The binder in this run covers a mostly helical face of cytochrome c556 from Rhodobacterales. Several glycines lie along those helices, leaving shallow places where a partner's side chains can come close to the backbone, and loops with charged and polar residues border them. All the structures and binding outcomes here come from computation, and none has been measured.

The target sequence is: MRKLTILSAAVILSGGVALAQQDPLEAAVEARQSHMELQGMMVGVLGGMARGNMEYDAETAQAAADNLAALASMSHRFYWPEGTAAGEIEDSRALPAIWENPEEFQAHVDQLDEAAAGLVQVAGDGLEAMQAGLGPVGQACGSCHEDFRQSDN

The starting design, a 65-residue minibinder with three helices, is: PVTEELIEEFIAEFKKYFDDKELPRKLRKLLQERVEENDVDDFSEEELWELFDETFDEFIPKYMR

Backbone model:
Amino acid sequence: MRKLTILSAAVILSGGVALAQQDPLEAAVEARQSHMELQGMMVGVLGGMARGNMEYDAETAQAAADNLAALASMSHRFYWPEGTAAGEIEDSRALPAIWENPEEFQAHVDQLDEAAAGLVQVAGDGLEAMQAGLGPVGQACGSCHEDFRQSDN
Amino acid sequence: PVTEELIEEFIAEFKKYFDDKELPRKLRKLLQERVEENDVDDFSEEELWELFDETFDEFIPKYMR
């Protein structure tokens, strides 16, 4: 469990700057989790329109798809240093399989990249077209998590 | 029972787009918690659906972390 009173008191004495410095491995975990969260936000916008929660708007759907594609196309080069699996970094849920099967992991990254590129082509073409393009995106997200993220049943 | 049925309907609509086993389990648990927290006895079906949509919008980015 994360400590909510995270030393805000202890910090102040040490000149404060030391608490701003982060272990590079922890920074990589935070970075990839932030990247995933941004992708999740775009999926949430598209999913809300797909379910009828939000009125379909072609400009909004296109913008979310464009952002998702930009995120999905970014290199993962900096995100997965060794030593950042679950159990090695407190907040990490990354399974060791990522480093044991890097080509298979990259294939999932590529799957999402391909799915997002497809969604860009159709997201602004109407609700049904956007819904059809969203399916492969959801499948790519889920398949990678099934293989490479620790379950928290 | 009517609330639980609506939760399952909401999850079923979502599963049309996402093939992910962990997501439905965690979402169901969260929706059940939100129903309990909000004392929804007097909610209309529309109000329940709105609660579920808001819950999902908060959930999905964090789930993807």
């Amino acid at each position: 469990m994360r400590k909510l009173t995270i030393l805000s008191a202890a910090v102040i004495l040490s000149g404060g700057v030391a608490l701003a410095q982060q272990d590079p491995l922890e920074a990589a975990v935070e970075a990839r989790q932030s990247h995933m969260e941004l992708q999740g936000m775009m999926v949430g916008v598209l999913g809300g329109m797909a379910r009828g929660n939000m009125e379909y708007d072609a400009e909004t759907a296109q913008a979310a798809a464009d952002n998702l594609a930009a995120l999905a196309s970014m290199s993962h080069r900096f995100y997965w240093p060794e030593g950042t699996a679950a159990g090695e970094i407190e907040d990490s849920r990354a399974l060791p399989a990522i480093w044991e099967n890097p080509e298979e992991f990259q294939a999932h990254v590529d799957q999402l990249d391909e799915a997002a590129a497809g969604l860009v082509q159709v997201a602004g073409d109407g609700l049904e077209a956007m819904q059809a393009g969203l399916g492969p995106v959801g499948q790519a997200c889920g398949s990678c998590h099934e293989d490479f993220r620790q379950s928290d049943n | 029972p009517v609330t639980e049925e609506l939760i399952e309907e909401f999850i079923a609509e979502f599963k049309k787009y996402f093939d992910d086993k962990e997501l439905p389990r965690k979402l169901r648990k969260l929706l059940q918690e939100r129903v309990e927290e909000n004392d929804v006895d007097d909610f209309s079906e529309e109000e329940l659906w709105e609660l579920f949509d808001e819950t999902f919008d908060e959930f999905i980015p964090k789930y993807m972390r």

The binder's first helix sets Phe10 against the target's Arg51, and Tyr17 against the target's Ala50, Gln131 and Leu134. Its second helix brings charged side chains to the target's Arg93, Arg149 and Asp152, while its third runs from the target's Asn53 toward Gln33. Each round alters the template, meaning the best design so far, and is judged against it.

The first round makes a single change, M64F, and the result is a better predicted binder. Near the end of the binder's third helix, Met64 lies against the target's Met36, Gly40 and Cys141. Phe64 keeps those neighbors and also reaches Val43, although the binder's Lys21 slips away from the target's Glu146. A broad, rigid ring probably fills this nonpolar hollow more fully than a flexible methionine. Phe64 joins the template.

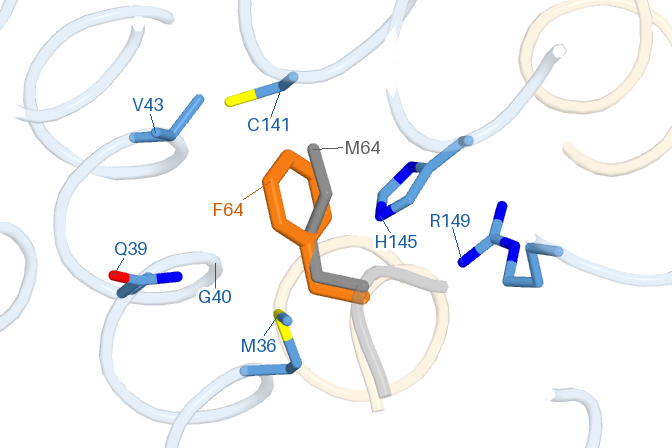
M64F, with the old side chain in gray, the new one in orange and target residues, including Met36, Gly40, Val43 and Cys141, in blue. Dashes in these pictures mark polar contacts in a single prediction; the text goes by what most predictions agree on, which may be fewer bonds.

Round two combines D20E, W49E, D57L and Y63F, and the modelled interface improves greatly. In the binder's loop, Asp20 sits near the like charge of the target's Glu146. The longer Glu20 instead forms a salt bridge with Arg149 and hydrogen bonds to His145 and the Gly142 backbone. On the third helix, two positions without steady contacts gain them: Glu49 pairs with the target's Arg51, and Leu57 meets its Met54. Phe63 gives up the tyrosine's side-chain contacts with Arg149 but retains the backbone hydrogen bond. Better charge matching and added nonpolar contact may both help, though no single change can claim the gain. All four are carried forward.

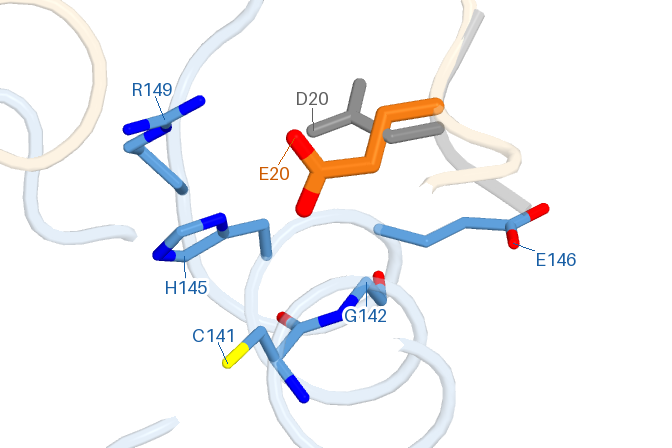
D20E beside the target's Gly142, His145, Glu146 and Arg149.

Next come K26N, E49Y, D53Y and I60E, which together score far below the template. The model cannot place this variant reliably, so only the old contacts offer clues. The binder's Glu49 and Asp53 both pair with the target's Arg51, Lys26 pairs with Asp152, and Ile60 rests on Gly44. Removing those charges while putting an acid at a nonpolar contact could hurt in several ways.

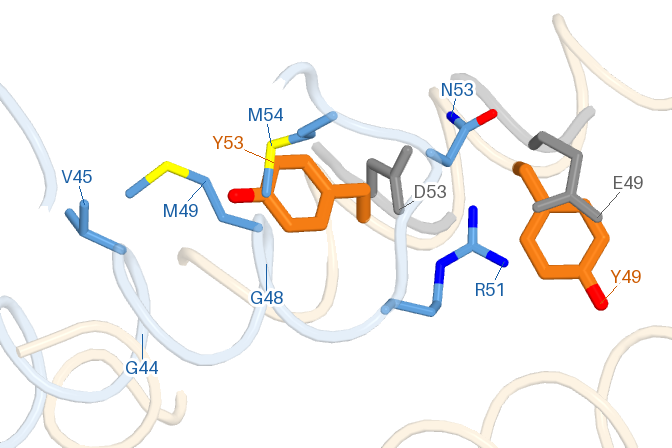
D53Y and E49Y, laid onto the template's pose, near the target's Arg51, Asn53 and Met54.

Round four tries F18W alone, and it is predicted to be severely damaging. The binder's Phe18 reaches from a loop to the target's Val43 and Gly138. With tryptophan there, no dependable binding position emerges, which suggests that the larger ring system does not fit the space.

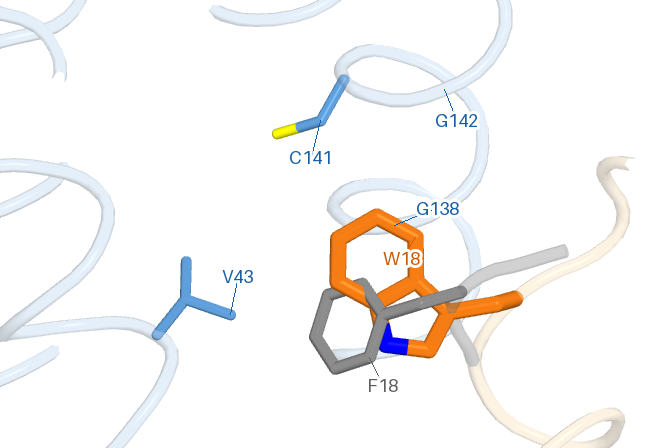
F18W with the target's Val43, Gly138, Cys141 and Gly142.

With F14P, R25Y, D53H and R65K, the design is far inferior by the score, and its placement is uncertain. In the template, Phe14 covers the target's Gly47 and Arg51, Arg25 hydrogen bonds to the Asp152 backbone, and Asp53 and Arg65 form salt bridges with Arg51 and Glu37 respectively. Proline may disrupt the binder's first helix, and histidine lacks the aspartate's negative charge, but the effects cannot be separated.

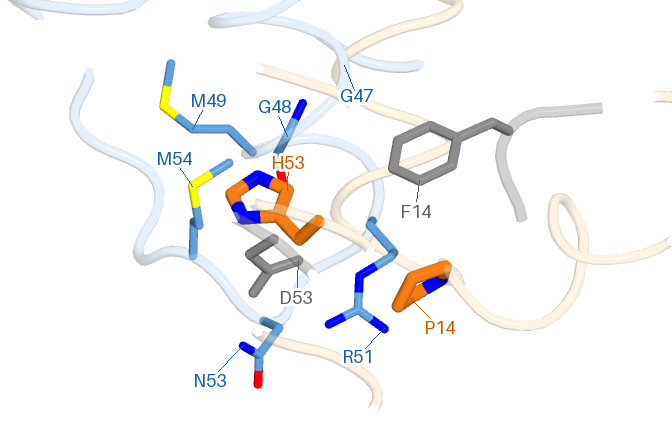
D53H and F14P, superimposed on the template's pose, by the target's Gly47, Arg51 and Asn53.

Round six brings E22D, K26N, E49Q and F56Y, giving a much poorer predicted binder with no trustworthy docked structure. The template's Glu22, Lys26 and Glu49 pair with the target's Arg93, Asp152 and Arg51 respectively, and Phe56 lies over Gly44 and Gly47. Shortening one charged side chain and neutralizing the others may weaken that pairing. The effect of the tyrosine's added hydroxyl cannot be read from this mixture.

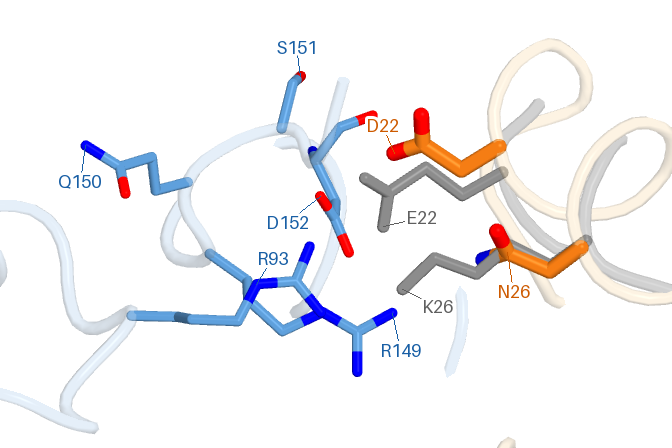
E22D and K26N, set on the template's pose, facing the target's Arg93, Ser151 and Asp152.

Under F14M, E22D, E49W and L57F, the modelled interface deteriorates sharply. The binder's Met14 only grazes the target's Arg51 and no longer covers Gly47. Asp22 stays beside Ser151 but loses the salt bridge to Arg93, apparently for lack of reach, and Trp49 loses the one to Arg51. Phe57 shifts from the target's Met54 to Gly44 and Val45, while the binder's Ile60 leaves Gly44, perhaps crowded out.

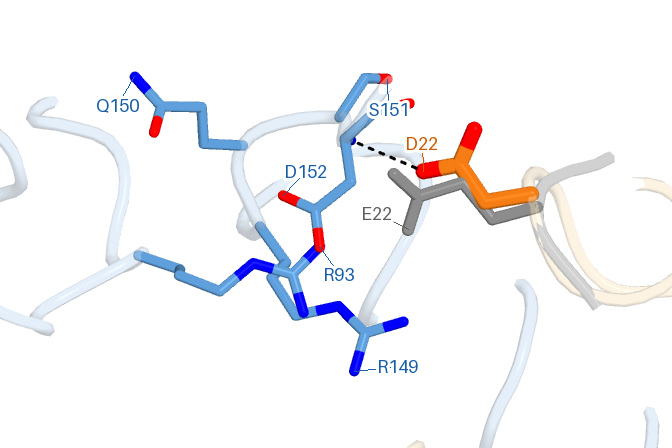
E22D among the target's Arg93, Arg149, Ser151 and Asp152.

The eighth round, E20A, L57Y, I60T and P61G, scores far below the template and leaves the binding position unresolved. Alanine cannot reproduce Glu20's polar bonds to the target's Gly142, His145 and Arg149. The other changes all fall in the binder's third helix, where Leu57 touches the target's Met54, Ile60 touches Gly44, and Pro61 touches Gly40 and Met41. Making that stretch more polar and flexible may add to the loss.

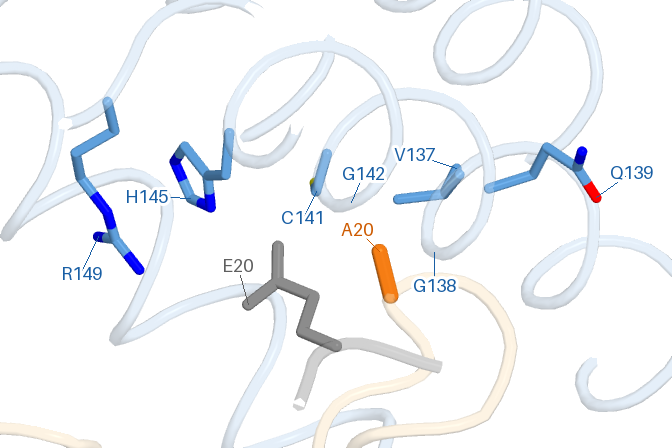
E20A, overlaid on the template's pose, near the target's Gly142, His145 and Arg149.

F14Y, F18Y, D53S and F63H follow, and the set is predicted to be highly damaging. No reliable complex is available to inspect. The binder's Phe14 and Phe18 lie against the target's Gly47 and Val43, among other residues, where added hydroxyls might lack room or partners. Serine cannot keep Asp53's salt bridge to Arg51. Phe63 bonds to Arg149 through its backbone, so the contacts say little about histidine there.

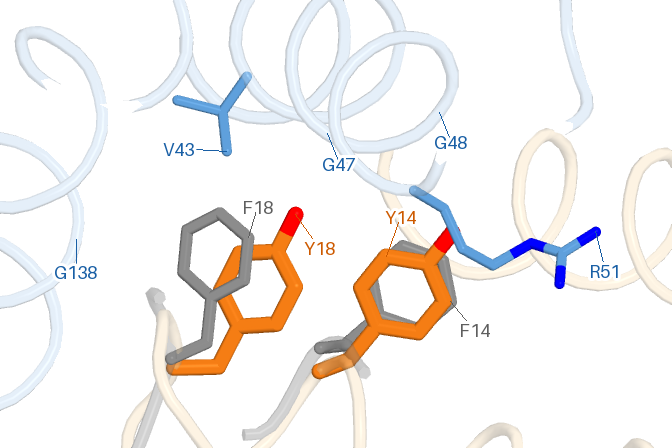
F18Y and F14Y, placed on the template's pose, with the target's Val43, Gly47, Arg51 and Gly138.

Round ten tests V2L, E13D, L23F and F56Y, and the design is superior by the score. Where Phe56 lies over the target's Gly44 and Gly47, Tyr56 stays on Gly44, hydrogen bonds to its backbone and reaches Met54. A glycine leaves its backbone accessible, which should suit a hydroxyl. On the first helix, Asp13 adds a salt bridge to the contact that Glu13 makes with the target's Arg51. Binder positions 2 and 23 have no steady target contact before or after, and Glu22 and Pro61 shed some contacts. F56Y also appears in the poorly scoring sixth round, so it does not guarantee a gain, and the credit here belongs to the group. All four changes enter the template.

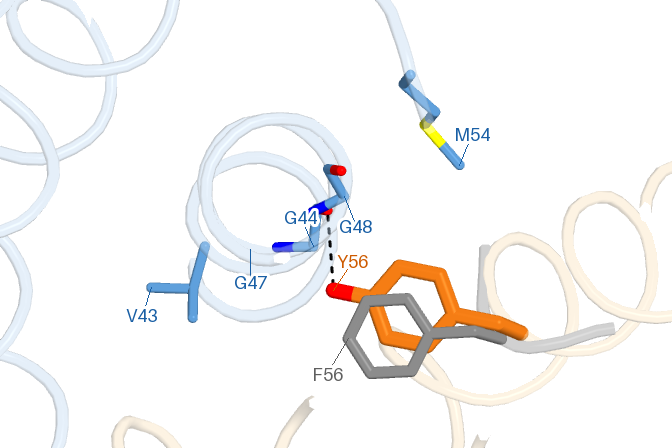
F56Y over the target's Gly44, Gly47 and Met54.

Built on that template, D13E, E49Y, L57M and R65H make a far poorer predicted binder. Glu13 still touches the target's Arg51 but loses the salt bridge. At the binder's tip, His65 remains near the target's Gln33 and Glu37 without the arginine's hydrogen bond and salt bridge. Tyr49, like the glutamate it replaces, makes only glancing contact. Met57 extends beyond Met54 to Met41, Gly44 and Val45, but this wider contact seems unable to offset the lost polar bonds.

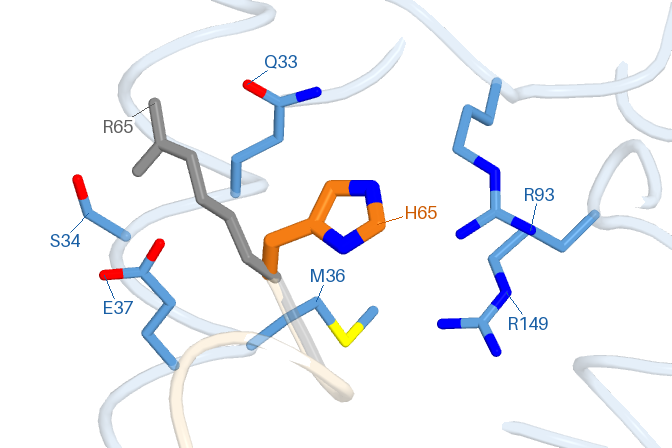
R65H next to the target's Gln33 and Glu37.

Round twelve reverses a charge with E22R, and the variant scores below the template. The binder's Glu22 pairs with the target's Arg93, despite lying near the acidic Asp152. Arg22 gives up that bridge, hydrogen bonds to the backbones of His145 and Arg149, and touches Ser151. It also brings a positive charge close to Arg149, so the new bonds probably do not repay the poorer charge match.

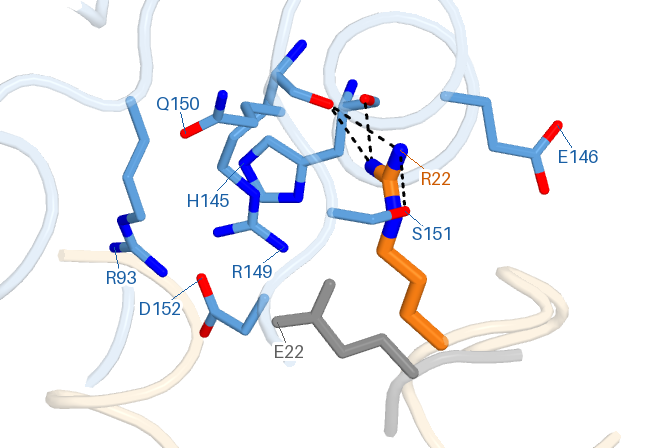
E22R with the target's Arg93, His145, Arg149 and Ser151.

The combination of F10L, F14T, Y17S and D53E is far inferior by the score, and the model finds no convincing way to dock it. It strips aromatic rings from the binder's first helix: Phe10 and Phe14 against the target's Arg51, and Tyr17 against Ala50, Gln131 and Leu134. Smaller side chains presumably cover that surface less well. Glu53 keeps its charge, though its extra length could disturb the aspartate's bonds to Arg51 and Asn53.

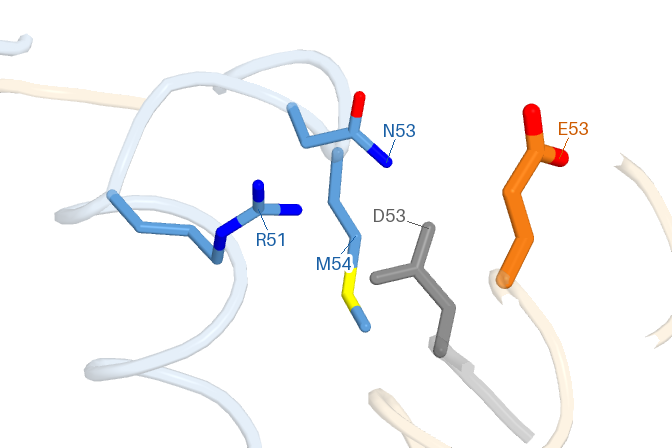
D53E, laid over the template's pose, beside the target's Arg51, Asn53 and Met54.

In round fourteen, P61L by itself is predicted to be very damaging. The binder's Pro61 sits against the target's Glu37 and Met41, and the leucine variant cannot be positioned with any certainty. Proline's compact ring, or the shape it imposes on the end of the third helix, may be what this spot needs.

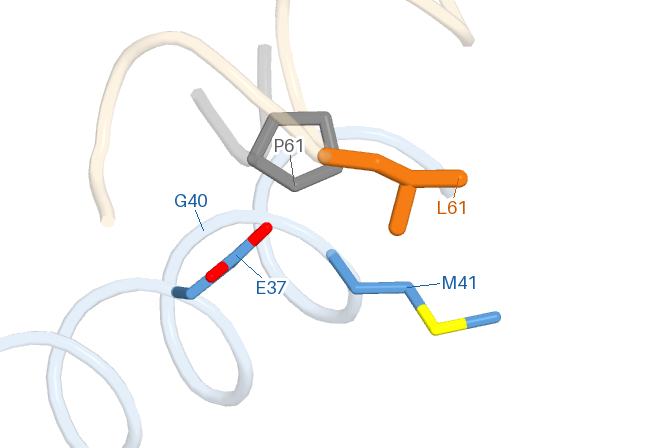
P61L, mapped onto the template's pose, against the target's Glu37, Gly40 and Met41.

Then D13H, L57M, P61L and F63Y go in together, and the design scores far below the template, again without a settled placement. Losing Pro61 could be enough, given the previous round. Histidine also removes the acid that pairs binder position 13 with the target's Arg51. Little can be concluded about Met57 or Tyr63, whose predecessors contact the target's Met54 and Arg149.

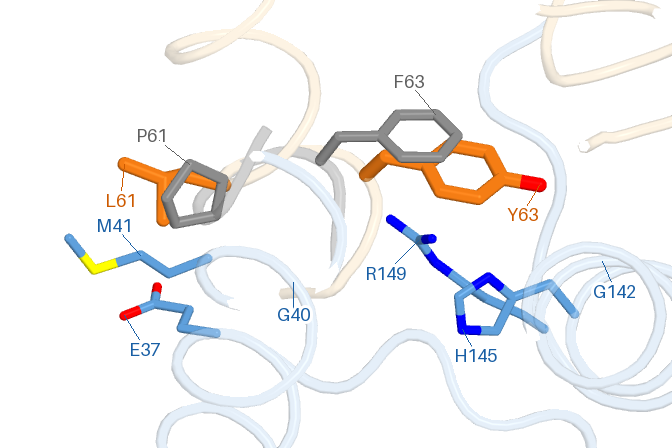
F63Y and P61L near the target's Glu37, Met41, His145 and Arg149.

Round sixteen makes only F10E, and the modelled interface deteriorates badly. The binder's Phe10 lies against the target's Arg51, whereas Glu10 forms a salt bridge with it and a hydrogen bond to Asn53. Elsewhere, the binder's Phe64 trades His145 for Val43. The new bonds look attractive, but Arg51 already has acidic partners in the binder's Asp13 and Asp53. Aromatic cover is probably worth more here than another negative charge.

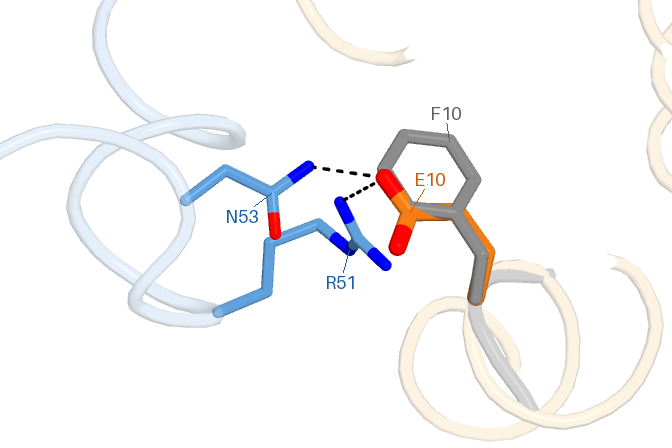
F10E facing the target's Arg51 and Asn53.

With I60E on its own, round seventeen yields a much poorer predicted binder, whose position on the target is uncertain. The binder's Ile60 rests on the target's Gly44, which offers no positive charge to compensate a buried glutamate. This change alone could account for the result of round three.

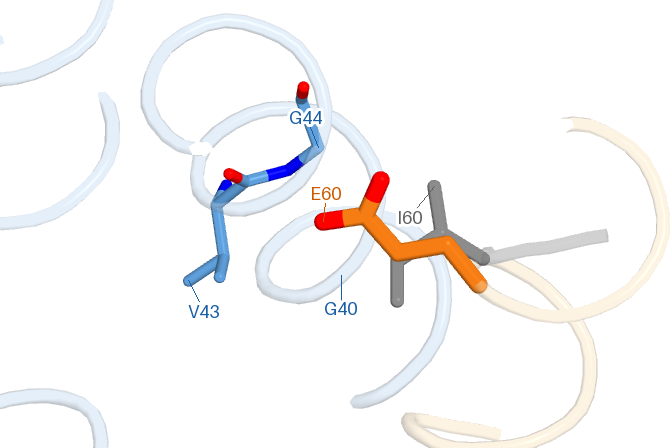
I60E with the target's Gly40, Val43 and Gly44.

The best design overall is the template from round ten. It carries V2L, E13D, D20E, L23F, W49E, F56Y, D57L, Y63F and M64F, and is a far better predicted binder than the start, with a confidently modelled interface.

Its sequence is: PLTEELIEEFIADFKKYFDEKEFPRKLRKLLQERVEENDVDDFSEEELEELFDETYLEFIPKFFR

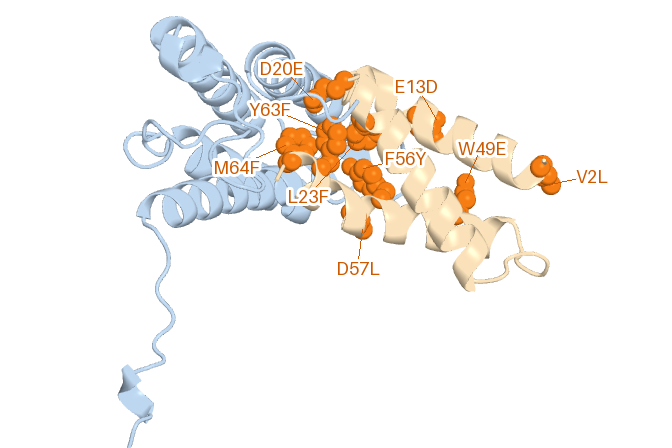
The whole final complex, with the target in pale blue, the binder in pale orange and side chains that differ from the start as orange spheres.

On this target, the predictions favor a closely fitted, largely nonpolar center. Single changes support phenylalanine at binder position 64, over the target's Gly40 and Cys141, and at 18, against Val43. They also support isoleucine at 60, over Gly44, and proline at 61, beside Met41. Tyr56 and Leu57 extend the contact to the target's Met54, and Tyr17 covers Ala50, Gln131 and Leu134, though the evidence for these comes from grouped changes.

Around that center, the predictions favor matched charges of suitable length. The target's Arg51 takes both aromatic cover, from the binder's Phe10 and Phe14, and acids, from Asp13 and Asp53. Glutamates at binder positions 20 and 22 reach the target's Arg149 and Arg93, while Lys26 and Arg65 meet its Asp152 and Glu37. Of these positions, only 10 and 22 are tested alone. The changes to avoid, by these predictions, are an acid at 10 or 60, arginine at 22, tryptophan at 18 and leucine in place of Pro61, even when the replacement offers new polar bonds or more nonpolar bulk.